# Editing a nanobody against a DUF4936 protein

The target, a DUF4936 domain-containing protein from Betaproteobacteria (possibly one domain of it): MPCSYYIYYRVDLATAAASEARIRELLTAVLKTTGVRGRLMKKRNEPNLWMEVYENVANEAKFEWELAEAVEHLKVQELLLPGTPRHIECFQPQ

The starting nanobody: QVQLQESGGGLVQAGGSLRLSCAASGRTSYIYFDGWFRQAPGKEREFVAAIEVPGGKTYDADSVKGRFAISRDNAKNTVYLQMNSLKPEDTAVYYCAAIELDYGDGGRVLLSYWGQGTQVTVSS

Computed backbone of the complex, before any changes:
């Protein structure tokens, strides 16, 4: 049963260019290990709120492990505005 | 906090069977996966199988589909990998793994845990 993942968080705008580069490395790493192509989106009129979107994930377990490992390896938590979380939501089709 | 202990590895002839076990402790999450990965010398770590807890949905890598079966004993907090029709290509260190969904500060956070690994060697 495919699931789509919506992952959002706030970044520090002072380092946004470097942070975007590292998130694009994350998207590349996840694509390599899972075959799932992600997208980075930024909230309109709220430029420090970013969203990664990964749609139609068939093997949810493998995807979540590979994503967690890539986030750790790339130190993605360091990009976040201090004291704010990286939220992960999963939605399934009707 | 989650601690994972594998057992059941060893040497087996091609066509044979082994059953791996992984006992888990320290688990407090609401929704998570238990699973197995493997790593052969000189190769990348490879997903093998997983089971969703508590729902019981299973996932298999194509390379082991029909030959390996993952199952879980909820009372013992133990996950099993039944490996049948073993091939020399299945030779690897097998790692028990868990992924935890932590609903901390306003969101779902993924945390991964790994065991130390158990060697499986399949001879011709």
């Amino acid at each position: 049963m495919p699931c789509s993942y919506y992952i959002y968080y706030r970044v520090d705008l002072a380092t946004a260019a470097a942070s975007e580069a590292r998130i694009r490395e994350l998207l590349t790493a996840v694509l390599k290990t899972t075959g799932v192509r992600g997208r980075l989106m930024k909230k309109r009129n709220e430029p420090n709120l970013w969203m990664e979107v990964y749609e139609n994930v068939a093997n949810e377990a493998k995807f979540e492990w590979e994503l967690a490992e890539a986030v750790e390896h790339l130190k993605v938590q360091e990009l976040l505005l201090p004291g704010t979380p990286r939220h992960i939501e999963c939605f399934q089709p009707q | 906090q989650v601690q994972l202990q594998e057992s059941g590895g060893g040497l087996v002839q091609a066509g044979g069977s082994l059953r791996l076990s992984c006992a888990a402790s320290g688990r407090t999450s609401y929704i998570y996966f238990d699973g197995w990965f493997r790593q052969a010398p000189g190769k990348e770590r490879e997903f093998v199988a997983a089971i969703e807890v508590p729902g019981g949905k299973t996932y298999d890598a194509d390379s082991v589909k029909g030959r390996f079966a993952i199952s879980r004993d909820n009372a013992k907090n133990t996950v099993y990998l039944q490996m049948n029709s073993l091939k020399p290509e299945d030779t690897a260190v097998y790692y028990c793994a868990a992924i935890e969904l932590d609903y901390g500060d306003g969101g779902r956070v993924l945390l991964s845990y790994w065991g130390q690994g158990t060697q499986v060697t399949v001879s011709s």

The site centres on a target helix carrying E60, A61, E64, W65 and E69, with N59 in the adjoining loop and I88 on a strand. Nanobody loop and framework residues gather around target W65. Numbering is sequential along each chain rather than by an antibody scheme.

All structures and binding effects here are computed, not measured. Each mutant is made from, and compared with, the working design, the leading sequence at that point.

## 1. F33V

Q: F33, in CDR1, lies against target E60, A61, E64 and W65. What does valine do there?

A: The mutant is less likely to bind, by the model, and is set aside. It gets no reliable placement on the target, so its contacts cannot be read. Valine is probably too small to replace the ring.

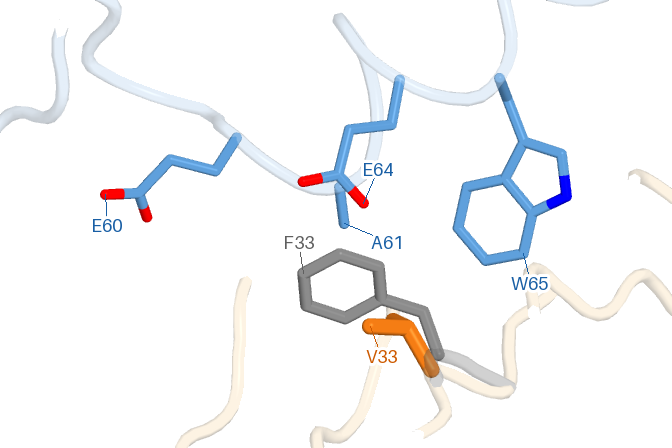
F33V with target E60, A61, E64 and W65, showing the old side chain in gray, the new one in orange and the target's residues in blue. These views use one predicted model apiece and draw its polar contacts as dashes; the text follows the consensus of the predictions, so the two can differ.

## 2. D34E

Q: D34, in CDR1, only grazes target W65. What comes of lengthening it to glutamate?

A: Predicted affinity is higher, and D34E joins the working design. E34 also just brushes the tryptophan, so the contacts do not explain the gain.

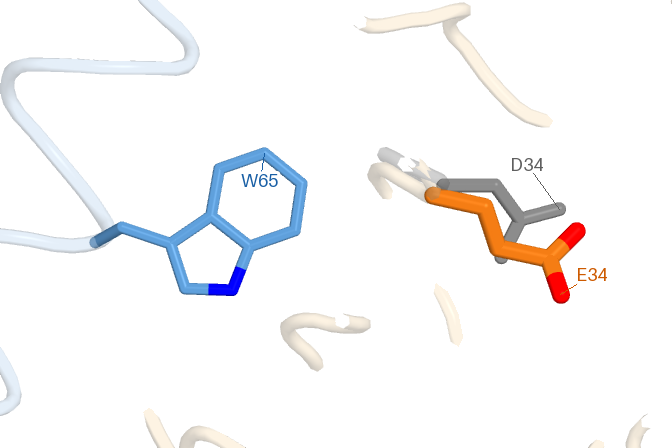
D34E beside target W65.

## 3. V109R

Q: V109, in CDR3, has faint contact with target Q77. How does arginine fare?

A: The prediction is essentially unchanged, and valine stays. R109 reaches far enough to rest against the glutamine, but that contact apparently adds little.

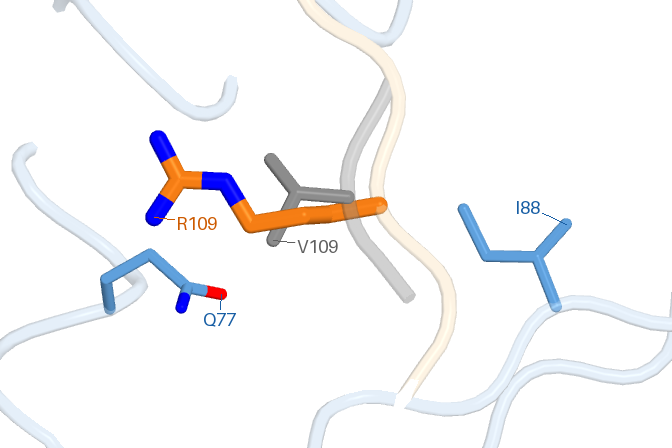
V109R with target Q77 and I88.

## 4. I99L

Q: I99, in CDR3, sits against target E64 and W65. What happens with its isomer, leucine?

A: The modelled interaction gets stronger, and I99L is carried forward. L99 touches the same residues, and binder Y32 gains a hydrogen bond to target E64. Binder R45 loses its salt bridge to target E66, and binder W114 its contact with target W65. Leucine branches farther from the backbone, which may fit better beside the tryptophan.

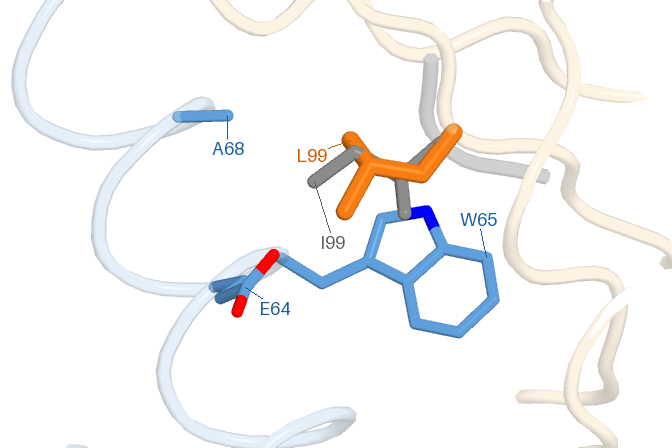
I99L with target E64, W65 and A68.

## 5. G106Y

Q: G106, in CDR3, forms a backbone-to-backbone hydrogen bond with target R86. What if it becomes tyrosine?

A: Predicted binding stays about level, so glycine remains. Y106 preserves the bond and leans on target G83. A main-chain bond needs no particular side chain, which may explain the tolerance.

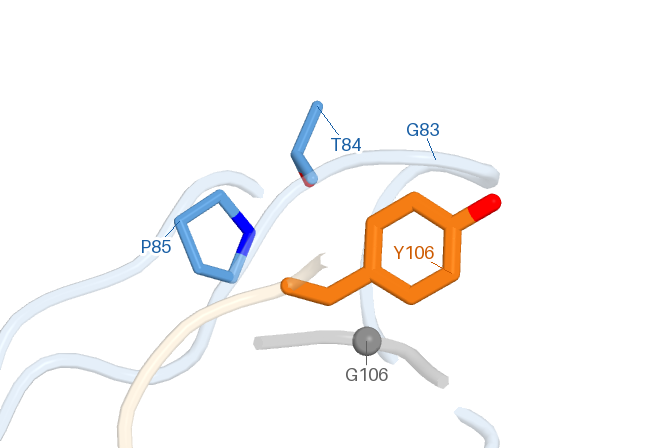
G106Y with target G83, T84 and P85.

## 6. F33Y/G107I

Q: F33 covers target E60, A61, E64 and W65, while G107, in CDR3, skims target P85. How do tyrosine and isoleucine do together?

A: The mutant is predicted to bind more tightly, and both edits enter the working design. Y33 lies against target A61, E64 and W65 and hydrogen-bonds to E64, as binder Y32 stops doing so. I107 nestles against target Y5 and I88 and bonds to I88 backbone to backbone. Binder D60 gains a backbone hydrogen bond to target N59, and binder V109 meets target A68, while binder L99 and L110 lose contact with target E64 and I88, respectively.

A hydroxyl suits a glutamate, and isoleucine suits a hydrophobic strand surface, but the credit cannot be divided between the edits.

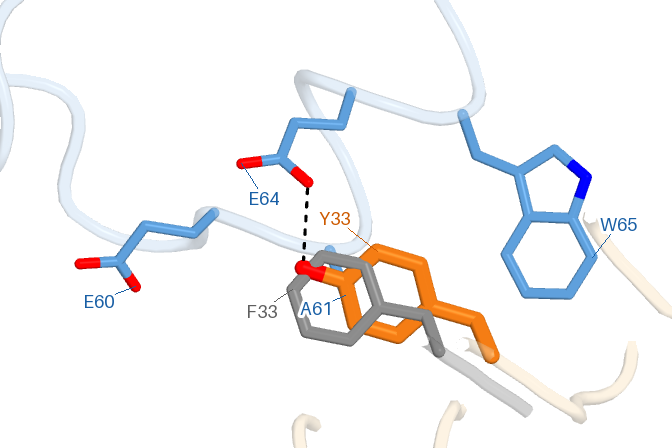
F33Y with target E60, A61, E64 and W65.

## 7. E34Q

Q: E34 brushes target W65. What follows from swapping it for uncharged glutamine?

A: Predicted affinity hardly moves, and glutamate stays. Q34 makes the same marginal contact. Since both do better than aspartate would be expected to, length may matter more here than charge.

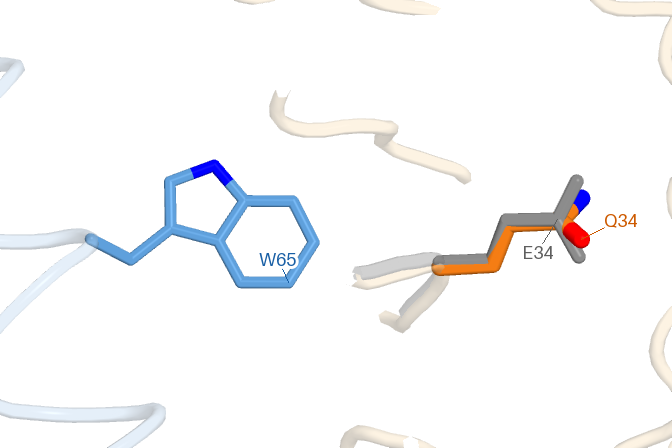
E34Q beside target W65.

## 8. S112P

Q: S112, in CDR3, hydrogen-bonds to target E69. What does proline do in its place?

A: The modelled interaction gets weaker, so serine is retained. P112 touches target A68 and E69 but cannot donate a hydrogen bond. Binder W114 picks up a bond to that glutamate, while the D60 backbone bond and V109's contact with target A68 disappear. The missing hydroxyl or proline's rigid backbone could be responsible.

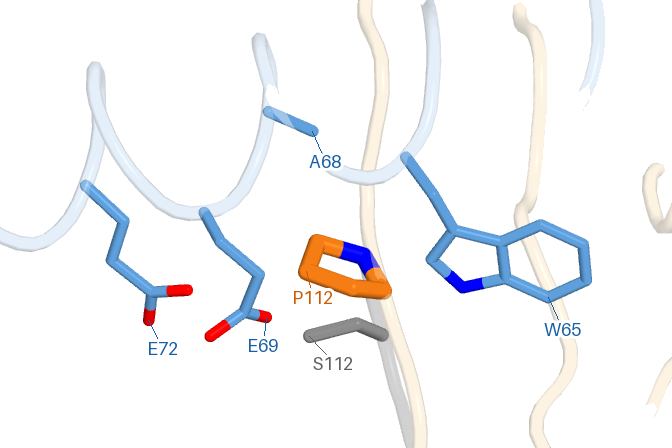
S112P with target W65, A68, E69 and E72.

## 9. V109R/S112P

Q: V109 now rests on target A68, and S112 bonds to target E69. What results from arginine and proline together?

A: This mutant comes out behind in the prediction and is dropped. R109 lies against target Q77, P112 meets target A68 and E69 without the hydrogen bond, and binder I107 leaves target I88 for P85. Proline is unfavorable alone, so arginine need not be the cause.

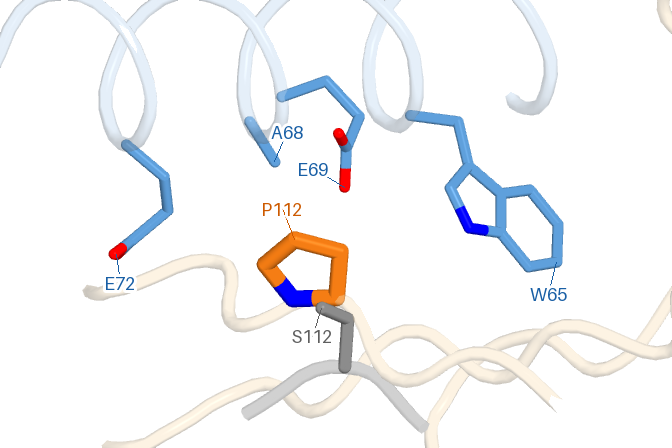
S112P with target W65, A68, E69 and E72.

## 10. Y32K/L111I

Q: Neither Y32, in CDR1, nor L111, in CDR3, touches the target consistently. How do lysine and isoleucine fare?

A: Predicted affinity is lower, and neither edit is kept. Binder K32 forms a salt bridge with target E64, while I111 makes no lasting contact. Binder I107 loses target I88, and V109 loses target A68. Those losses may outweigh the salt bridge, though neither edit can be singled out.

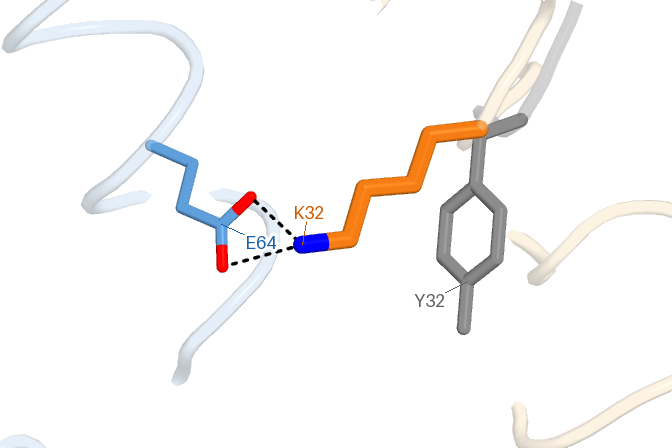
Y32K beside target E64.

## 11. Y59L

Q: Binder Y59, in CDR2, spreads over target N59, E60 and A61. What happens with leucine?

A: The mutant is predicted to bind much more weakly, and tyrosine stays. L59 only grazes target N59 and A61, the nanobody shifts position, and binder Y33 loses its hold on target E64. The broad ring probably seats the binder at this end of the helix in a way leucine cannot.

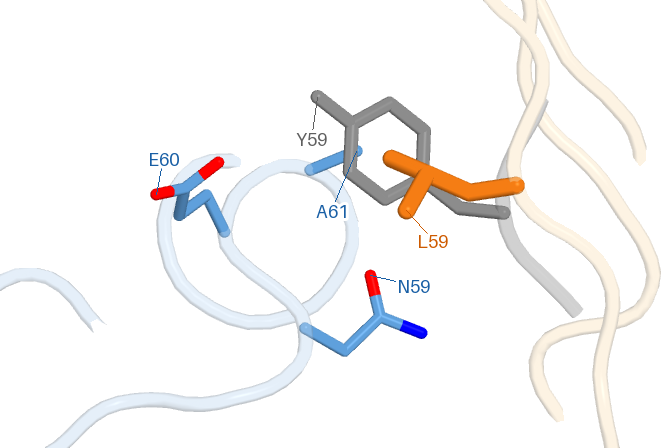
Y59L with target N59, E60 and A61.

## 12. Y33V

Q: Y33 contacts target A61, E64 and W65 and hydrogen-bonds to E64. What does valine do in this setting?

A: It comes out far behind in the prediction and is discarded. Of those partners, V33 retains only W65. Binder Y32 takes over the bond to target E64, but I107 loses target I88. Together with F33V, this suggests that position 33 needs a large ring to span the helix surface.

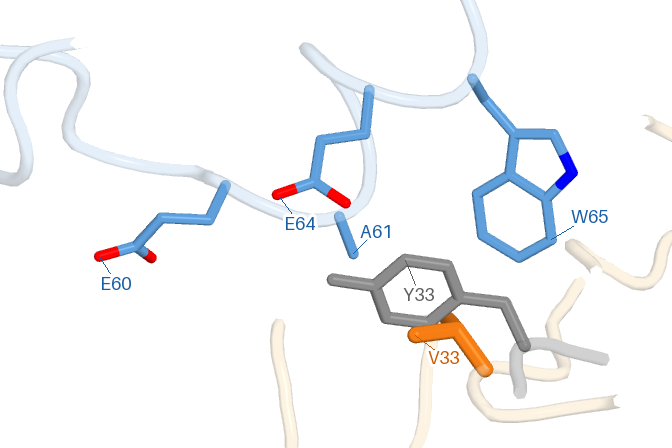
Y33V with target E60, A61, E64 and W65.

## 13. E100A/S112P

Q: E100, in CDR3, has no regular partner on the target, and S112 bonds to target E69. What comes of alanine and proline?

A: By the model, the mutant is less likely to bind, so the working design stands. A100 has no regular partner either. P112 touches target E69 without bonding to it, and binder I107 moves from target I88 to P85. Proline could account for the decline, leaving alanine's own effect unknown.

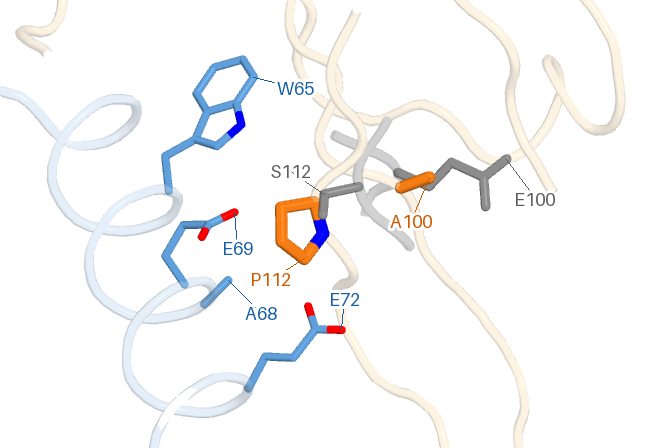
S112P and E100A with target W65, A68, E69 and E72.

## 14. A97V

Q: A97, at the base of CDR3, sits against target W65. How does the larger valine do?

A: The prediction is for weaker binding, and alanine remains. V97 still meets the tryptophan, but binder I107 loses target I88 and V109 loses target A68. Extra bulk here may nudge the rest of the loop off its contacts.

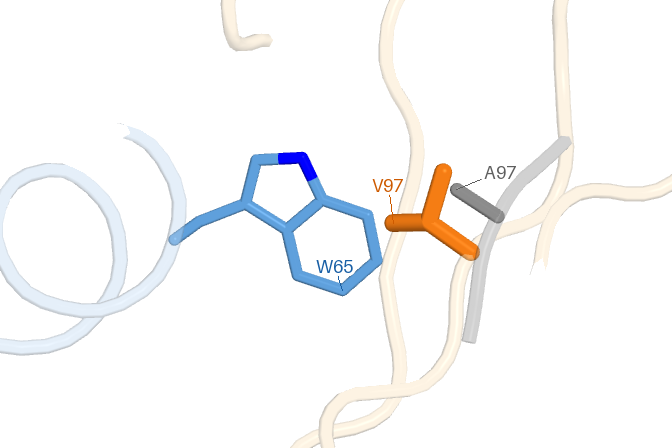
A97V beside target W65.

## 15. E34Q/S112P

Q: E34 skims target W65, and S112 bonds to target E69. What happens with glutamine and proline combined?

A: Predicted affinity is lower, and the pair is set aside. Q34 still skims the tryptophan, P112 trades the hydrogen bond for contact with target A68 and E69, and binder I107 loses target I88. As E34Q alone is neutral and S112P alone unfavorable, proline is the likelier cause.

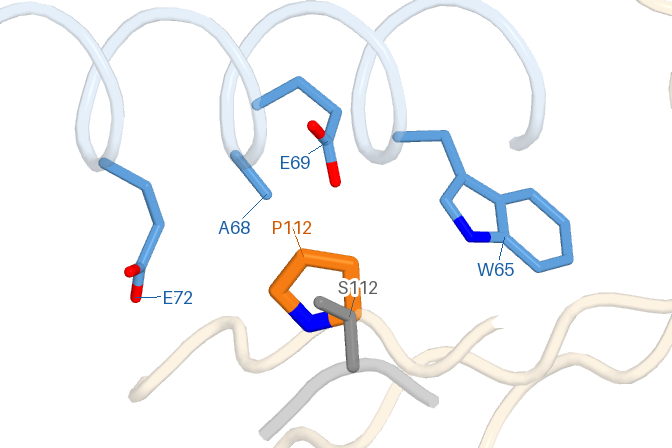
S112P with target W65, A68, E69 and E72.

## 16. L99I

Q: L99 rests against target W65. What follows from returning it to isoleucine?

A: The modelled interaction gets weaker, so leucine stays. I99 still touches the tryptophan, but binder I107 loses its backbone bond to target I88. Leucine is thus preferred in both settings, perhaps because its shape lets CDR3 settle better.

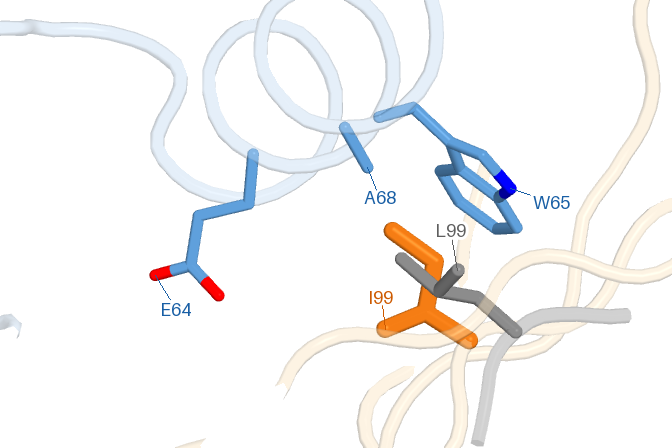
L99I with target E64, W65 and A68.

## 17. G35N

Q: G35, in CDR1, lies just within reach of target W65. What does asparagine do there?

A: The mutant is far less likely to bind, by the model, and glycine is kept. Binder N35 makes only faint contact with target A61 and W65, while binder Y33 and A50 both lose the tryptophan. The added polar side chain probably crowds the space that glycine leaves for the ring.

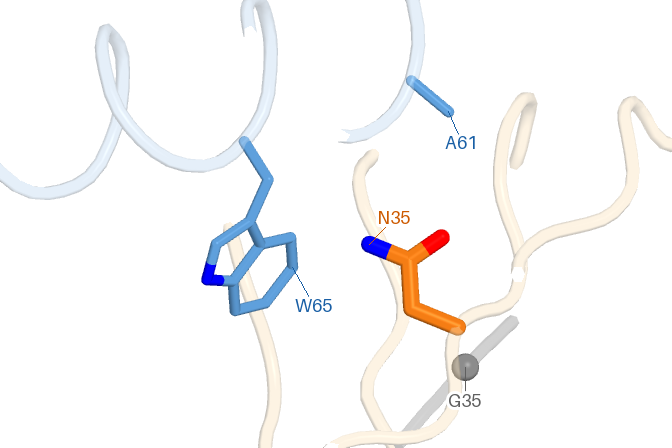
G35N with target A61 and W65.

## The final design

The best design overall is mutant 6, which carries F33Y/D34E/I99L/G107I. It is predicted to bind much more tightly than the starting nanobody, and its modelled interface is confident.

Final sequence: QVQLQESGGGLVQAGGSLRLSCAASGRTSYIYYEGWFRQAPGKEREFVAAIEVPGGKTYDADSVKGRFAISRDNAKNTVYLQMNSLKPEDTAVYYCAALELDYGDGIRVLLSYWGQGTQVTVSS

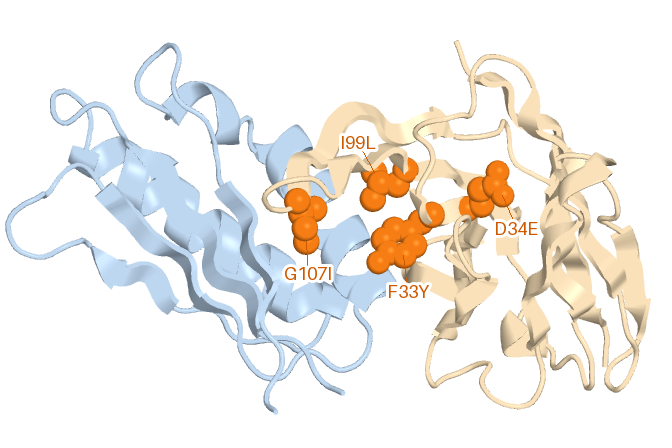
The whole final complex, with the target in pale blue, the binder in pale orange and the side chains that differ from the start as orange spheres.

## What this target wants from a binder

The predictions favor a roomy hydrophobic cradle for target W65, formed by binder Y33, F37, A50, A97 and L99. They prefer glycine at 35, alanine over valine at 97 and leucine over isoleucine at 99. At 34, glutamate is favored over aspartate, and glutamine does about as well.

They also favor aromatic rings at binder positions 33 and 59, covering the target surface from N59 to W65, and serine at 112 to hydrogen-bond with target E69. Binder I107 extends the modelled interface to target Y5 and I88, although its benefit is seen only together with F33Y.

The edits to avoid, by the model, are those that replace either ring with a smaller aliphatic side chain, add bulk at 35 or 97, or put proline at 112. Extra contacts from 106 or 109 bring no predicted gain, and a new salt bridge offers no assurance of one when other contacts slip.